The starting design was a nanobody directed at thioredoxin from Alteribacillus. Every structure and binding outcome here came from computation, and none was measured.

Target sequence: MENETSILLFSKEENLYEEKPYYQALLHLNKQCGNEEMNIKIVSANNNDLVKYLGIKTFPSLYVMEGKNMQSVYEGEADSFNIETFLKKNIRCEKGKEMND

Starting nanobody: QVQLVESGGGLVQAGGSLRLSCAASGFNRSDYMLWWYRQAPGKEREWVAAIMNILDNKWYADSVKGRFTISRDNAKNTVYLQMNSLKPEDTAVYYCNVLVTGYSGSTSDYWGQGTQVTVSA

Predicted complex (target, then binder):
Amino acid sequence: MENETSILLFSKEENLYEEKPYYQALLHLNKQCGNEEMNIKIVSANNNDLVKYLGIKTFPSLYVMEGKNMQSVYEGEADSFNIETFLKKNIRCEKGKEMND
Amino acid sequence: QVQLVESGGGLVQAGGSLRLSCAASGFNRSDYMLWWYRQAPGKEREWVAAIMNILDNKWYADSVKGRFTISRDNAKNTVYLQMNSLKPEDTAVYYCNVLVTGYSGSTSDYWGQGTQVTVSA
Repeated sequence: MENETSILLFSKEENLYEEKPYYQALLHLNKQCGNEEMNIKIVSANNNDLVKYLGIKTFPSLYVMEGKNMQSVYEGEADSFNIETFLKKNIRCEKGKEMND
Repeated sequence: QVQLVESGGGLVQAGGSLRLSCAASGFNRSDYMLWWYRQAPGKEREWVAAIMNILDNKWYADSVKGRFTISRDNAKNTVYLQMNSLKPEDTAVYYCNVLVTGYSGSTSDYWGQGTQVTVSA
């Protein structure tokens, strides 16, 4: 539960075309790592509660969360190579299974 | 290998409806994000609606919200754009554009050839 990885893309819908490299990276990640404990969500800039709670100022921005804890943030150029590199560095592609009790 | 075929365009009176289809081949069971774009003569191409199949997210440009609905049929690998309450300003060539992860694992960007929508006053 605290080990659940969530990937949140904070997105401005009016800039959807410019955000294309982010979606490309997310599609690639999902194909490589499609495990049930990784949860990808797109959060609109119009979602004021979550945007305010996390203090999101830059759009797009890509957050890696473990449970409720922010682990890392990408706010760099819209370049699929850089975004994929960030994701590979900050996300375990395979979910380690908990040891049997 | 990936092929996109738009259909469903035509001539319609203002206030009417059309349903556009974007039929895709070469990426069945693949994850994708698909946009509908339109381009009127002398204008820049603009996005209209989008859908991402892995999250079932849907997006609409402000100019079409409440009138257009994007949907998909996974069994047919087809994305639809239902266009209601059409206005002359909606006259354009409509294109589908898809980002898809191909069989080799590469993510690629494909465009259809477009379908004409003409809305008469």

Numbering is sequential along each chain, rather than by an antibody scheme. The nanobody sat across a mostly helical face of the target. Its CDR1 residues Met33 and Trp35 covered target Leu16, Lys20 and Tyr23, while CDR2 reached from Tyr23 and Leu27 to the strand carrying Ile40 and Ile42. CDR3 lay along target Lys20, Gln24 and Lys31, with its Asp109 forming a salt bridge to Lys20. Framework residues Tyr37 and Trp47 met target Tyr17 and Leu16, respectively.

## Variant 1: Leu55Thr

Leu55Thr, in CDR2, was predicted to be advantageous. Leucine had contacted target Ile40 and Ile42, whereas threonine kept only Ile40 in this model. Elsewhere, the backbone of binder Tyr103 gained a hydrogen bond to target Gln32, and binder Asn97 lost one to Lys20. A small, partly polar residue may suit this edge of the interface, though the contacts gave no clear reason. Thr55 was carried forward.

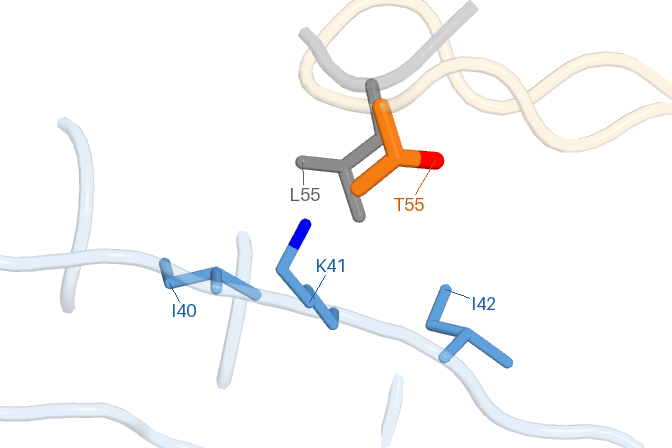
Leu55Thr beside target Ile40, Lys41 and Ile42, with the old side chain gray, the new one orange and target residues blue. Throughout, dashed lines are the polar contacts of just the one model drawn; the description keeps to bonds found in a majority of the models.

## Variant 2: Arg29Asp

Predicted affinity hardly moved with Arg29Asp in CDR1. Arginine had rested against target Lys31, placing two positive charges together. Aspartate removed that repulsion but scarcely reached the lysine, and several CDR3 contacts with target Lys31 and Gln32 disappeared, possibly cancelling any benefit. Arg29 stayed.

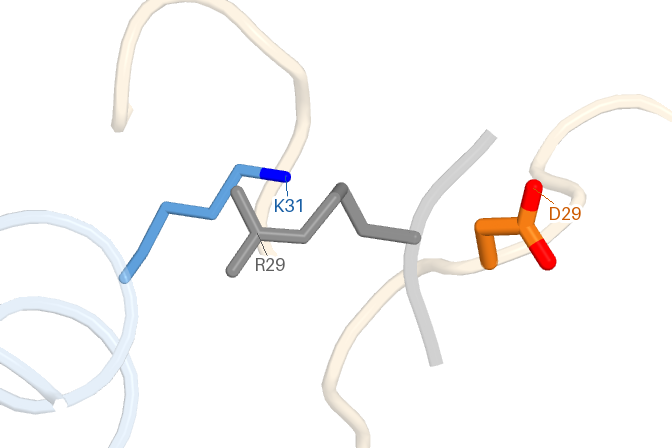
Arg29Asp near target Lys31.

## Variant 3: Met52Phe

The CDR2 substitution Met52Phe was predicted to strengthen binding greatly. Phenylalanine contacted the same target residues as methionine, Tyr23, Leu27 and Ile42, and neighboring binder Ile54 now reached Ile40. A broad, rigid ring probably filled this hydrophobic patch better than a thin, flexible chain. Phe52 joined Thr55 in the best design so far.

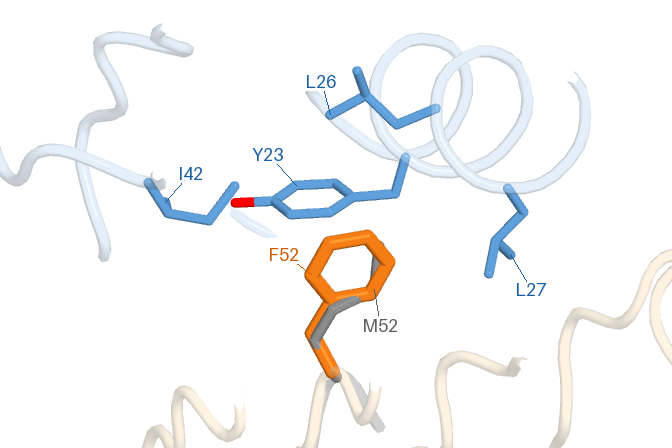
Met52Phe among target Tyr23, Leu26, Leu27 and Ile42.

## Variant 4: Asn53Thr

With Asn53Thr, also in CDR2, predicted affinity increased. Neither residue made a lasting contact with the target. Binder Ser30 gained a hydrogen bond to target Lys31, while the backbone of binder Gly105 lost one to His28. The effect may have been indirect, through the shape of the loop. Thr53 was kept.

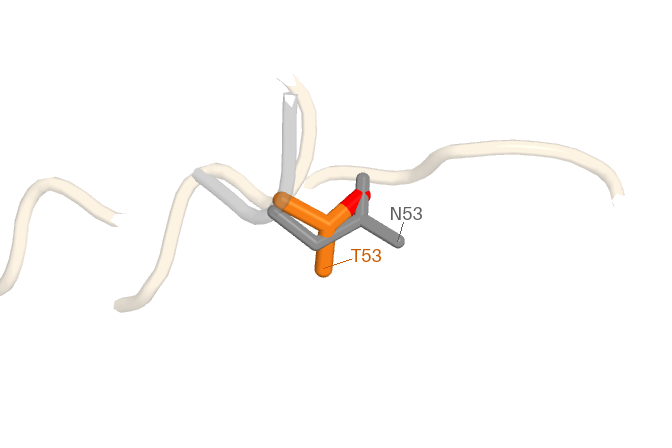
Asn53Thr, with no target residue close enough to be drawn.

## Variant 5: Ile54Arg

The Ile54Arg variant was predicted to bind worse than the best design so far. In CDR2, isoleucine had nestled against target Leu27, Asn30 and Ile40. Arginine kept Ile40 and hydrogen-bonded to the backbone of Leu26, but gave up Leu27 and Asn30 and lay against Lys31. A positive charge beside a lysine and a hydrophobic patch likely cost more than the new bond returned. Ile54 remained.

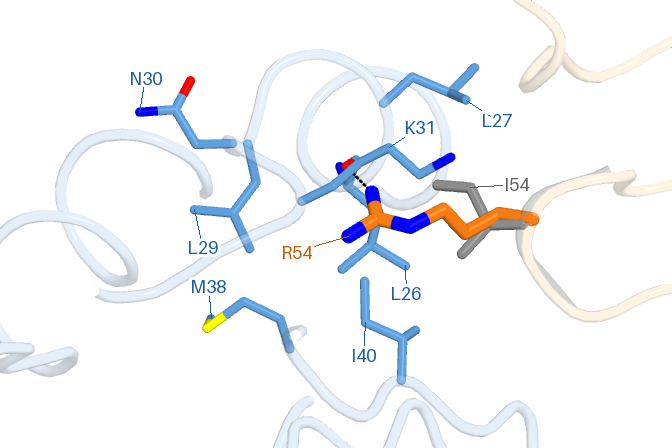
Ile54Arg with target Leu26, Leu27, Asn30, Lys31 and Ile40.

## Variant 6: Met33Thr

Met33Thr, in CDR1, was computed to be highly unfavorable and was dropped. Methionine had spanned target Leu16 and Tyr23, but threonine only grazed Tyr23 and Leu27. Binder Tyr37 also lost its contact with target Tyr17. The short, polar side chain probably left a gap in the hydrophobic center of the interface.

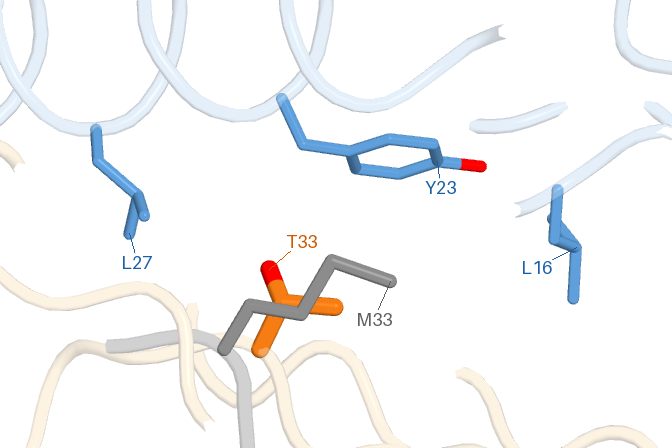
Met33Thr facing target Leu16, Tyr23 and Leu27.

## Variant 7: Gly105Asp

In CDR3, Gly105Asp left predicted binding about the same. Glycine had only brushed target His28, whereas aspartate hydrogen-bonded to it and formed a salt bridge with Lys31. Binder Ser30 lost its own bond to that lysine. Exposed polar contacts compete with water, which may explain why they brought no clear gain. Gly105 was retained.

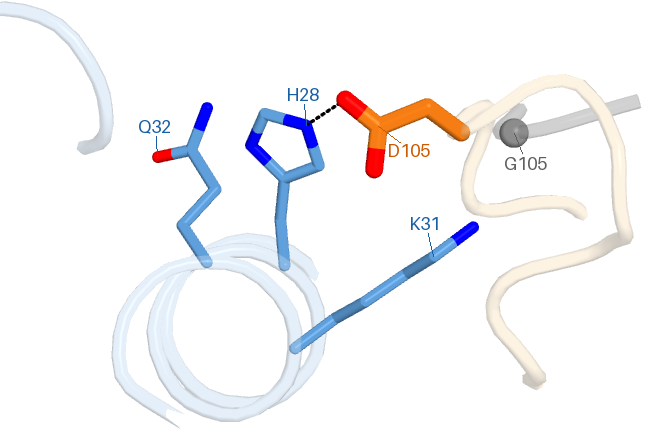
Gly105Asp near target His28, Lys31 and Gln32.

## Variant 8: Ile54Leu

Ile54Leu was predicted to be tolerated, without improving on the best design so far. Of isoleucine's partners on the target, leucine kept Asn30 and lost Leu27 and Ile40, while binder Asp31 picked up Leu27. Since arginine had fared worse here, staying nonpolar seemed to matter more than the exact contacts. Ile54 was left in place.

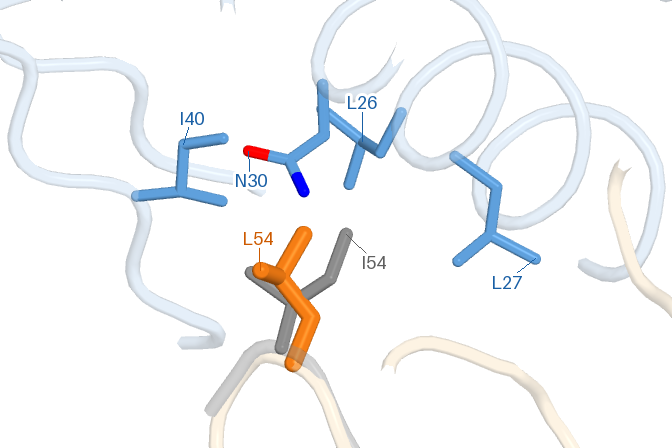
Ile54Leu beside target Leu26, Leu27, Asn30 and Ile40.

## Variant 9: Asp31Tyr

Asp31Tyr, in CDR1, made little difference to predicted affinity. Aspartate's hydrogen bond to target Asn30 was replaced by tyrosine lying against the same residue, apparently an even trade. The substitution was not adopted.

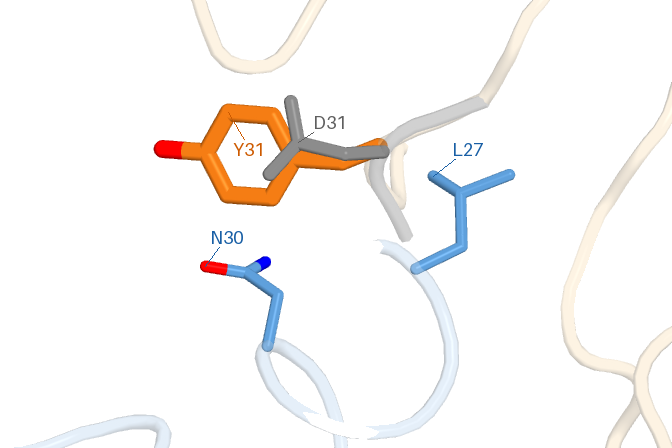
Asp31Tyr next to target Leu27 and Asn30.

## Variant 10: Leu99His

The CDR3 substitution Leu99His was computed to be roughly neutral. Leucine had touched target Lys20, Gln24 and Leu27, and histidine held only Lys20. Binder Trp35 gained contacts with target Leu16 and Tyr17, perhaps offsetting that loss. Leu99 stayed.

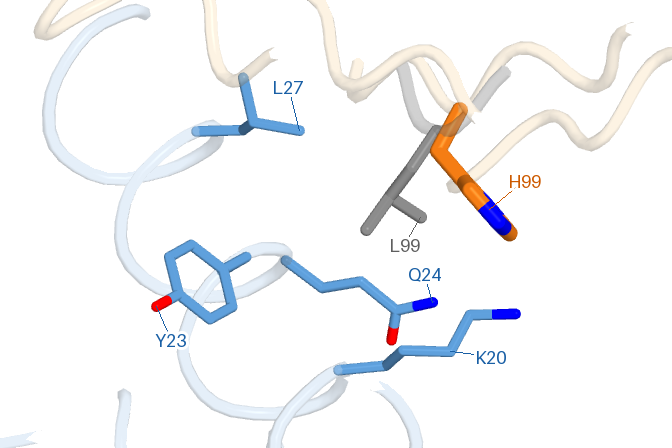
Leu99His among target Lys20, Tyr23, Gln24 and Leu27.

## Variant 11: Trp35Ile

Predicted affinity decreased with Trp35Ile in CDR1. Tryptophan had lain against target Lys20, which isoleucine could hardly reach. A flat indole can cover the aliphatic stem of a lysine, and the smaller, branched residue probably could not supply that surface. Trp35 was kept.

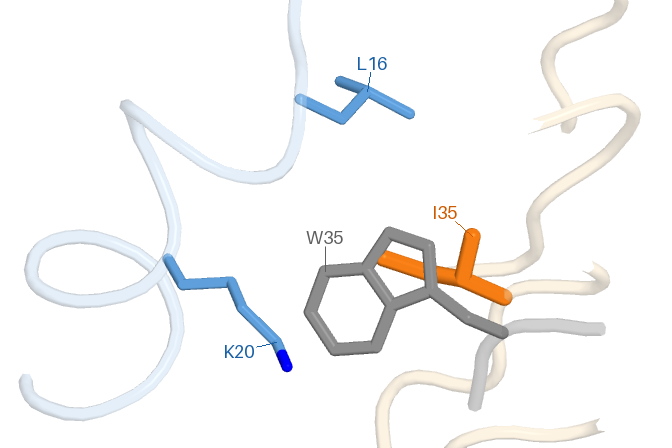
Trp35Ile opposite target Leu16 and Lys20.

## Variant 12: Phe52Trp

Phe52Trp was predicted to weaken binding. In the best design so far, phenylalanine contacted target Tyr23, Leu26, Leu27 and Ile42, and tryptophan met all of them too. However, binder Ile54 lost target Leu27 and binder Thr55 lost Ile40, suggesting that the larger ring pushed its CDR2 neighbors out of position. Phe52 remained.

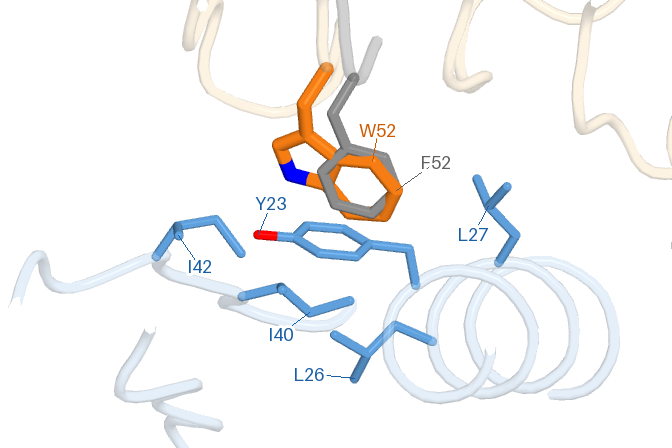
Phe52Trp amid target Tyr23, Leu26, Leu27, Ile40 and Ile42.

## Variant 13: Asn57Asp

Asn57Asp, in CDR2, was predicted to be tolerated, with no real gain. Both side chains rested against target Ile42, and no other contact changed. They have nearly the same shape, so the added charge seemed unimportant here. Asn57 was retained.

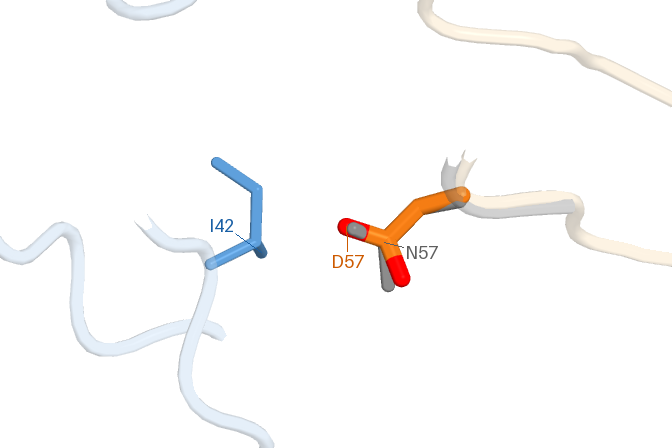
Asn57Asp beside target Ile42.

## Variant 14: Asp31Phe

The Asp31Phe variant was predicted to bind about as well as the best design so far and did not replace it. Like tyrosine, phenylalanine traded the hydrogen bond to target Asn30 for contact through its ring. That bond therefore appeared dispensable, at least when an aromatic residue took its place.

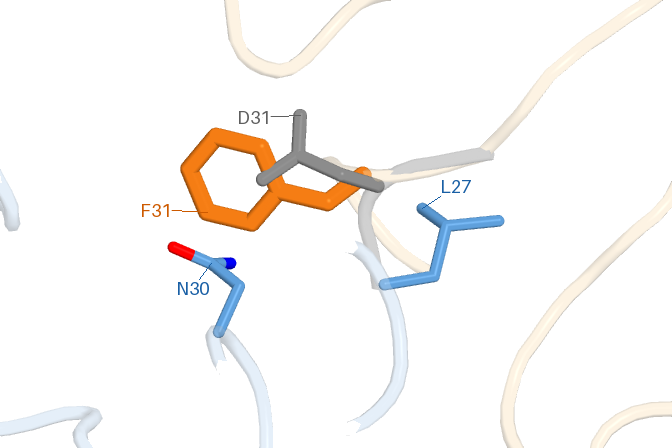
Asp31Phe near target Leu27 and Asn30.

## Variant 15: Phe52Ala

Phe52Ala was predicted to be severely damaging and was discarded. Alanine lost target Tyr23, Leu26 and Leu27 and only skimmed Ile42. Binder Met33 also lost target Leu16, and binder Trp59 lost Tyr23. Removing the ring likely opened a cavity and loosened the packing around it.

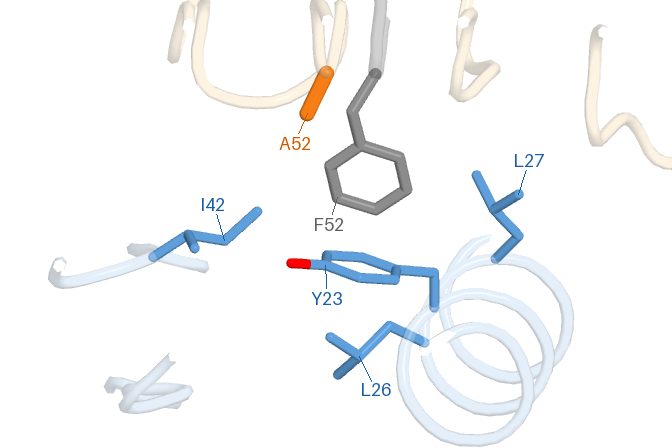
Phe52Ala facing target Tyr23, Leu26, Leu27 and Ile42.

## Variant 16: Phe52Thr

Predicted affinity decreased sharply with Phe52Thr. Threonine maintained none of phenylalanine's contacts, and binder Ile54 lost target Asn30. Like alanine, it was probably too short to fill the patch, and its hydroxyl would be a poor match for the nonpolar surface. Phe52 again stayed.

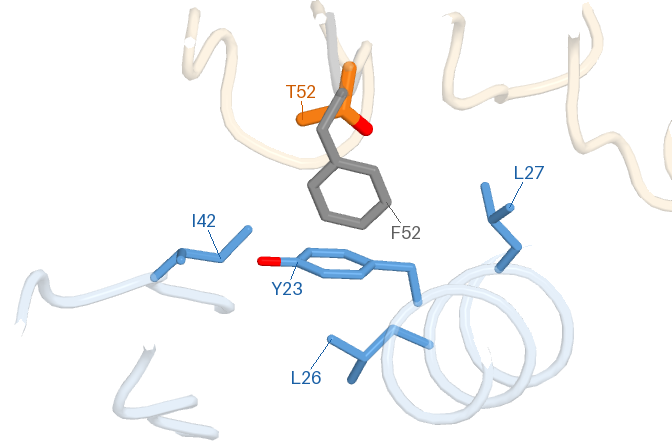
Phe52Thr opposite target Tyr23, Leu26, Leu27 and Ile42.

## Variant 17: Asn28Thr

Asn28Thr, in CDR1, had no appreciable effect on predicted binding. Asparagine had made only glancing contact with target Lys31, and threonine had no consistent partner, so there was seemingly little to lose. Asn28 was kept.

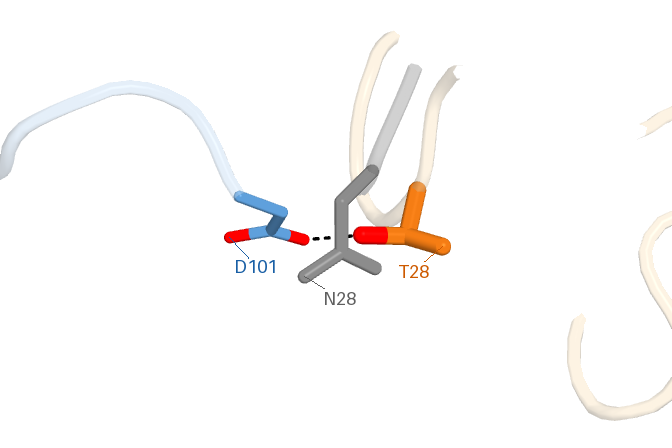
Asn28Thr with target Asp101.

## What the predictions favor

The best design overall was variant 4, which combined Leu55Thr, Met52Phe and Asn53Thr. It was predicted to bind far better than the start, and its interface was modelled with confidence.

Final nanobody: QVQLVESGGGLVQAGGSLRLSCAASGFNRSDYMLWWYRQAPGKEREWVAAIFTITDNKWYADSVKGRFTISRDNAKNTVYLQMNSLKPEDTAVYYCNVLVTGYSGSTSDYWGQGTQVTVSA

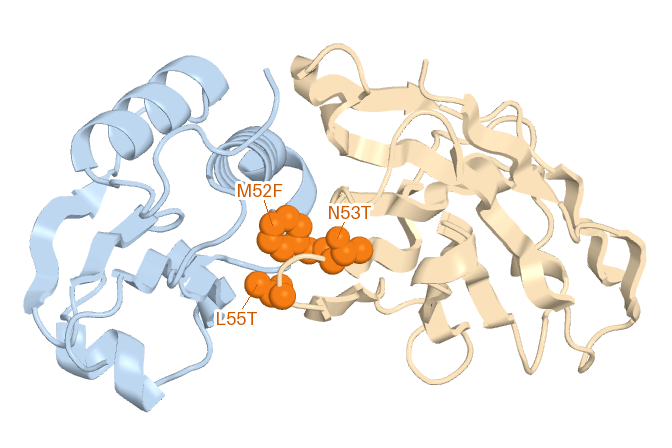
The final complex, with the target pale blue, the binder pale orange and side chains that differ from the start as orange spheres.

Above all, the predictions favored a close fit to the hydrophobic patch of target Tyr23, Leu26, Leu27 and Ile42. Phenylalanine at binder position 52 suited it best, ahead of methionine and the bulkier tryptophan, while alanine and threonine were very costly. They also favored a long nonpolar side chain at binder position 33, reaching target Leu16 and Tyr23, and a broad aromatic at 35, against Lys20. Binder position 54 accepted isoleucine or leucine, and threonine was preferred at 53 and 55 for less evident reasons.

Binder positions 28, 29, 31, 57, 99 and 105 tolerated the substitutions tried, and even a new salt bridge to target Lys31 brought no clear predicted benefit. The changes to avoid were shrinking binder residues 33, 35 or 52, enlarging 52 beyond phenylalanine, and placing arginine at 54.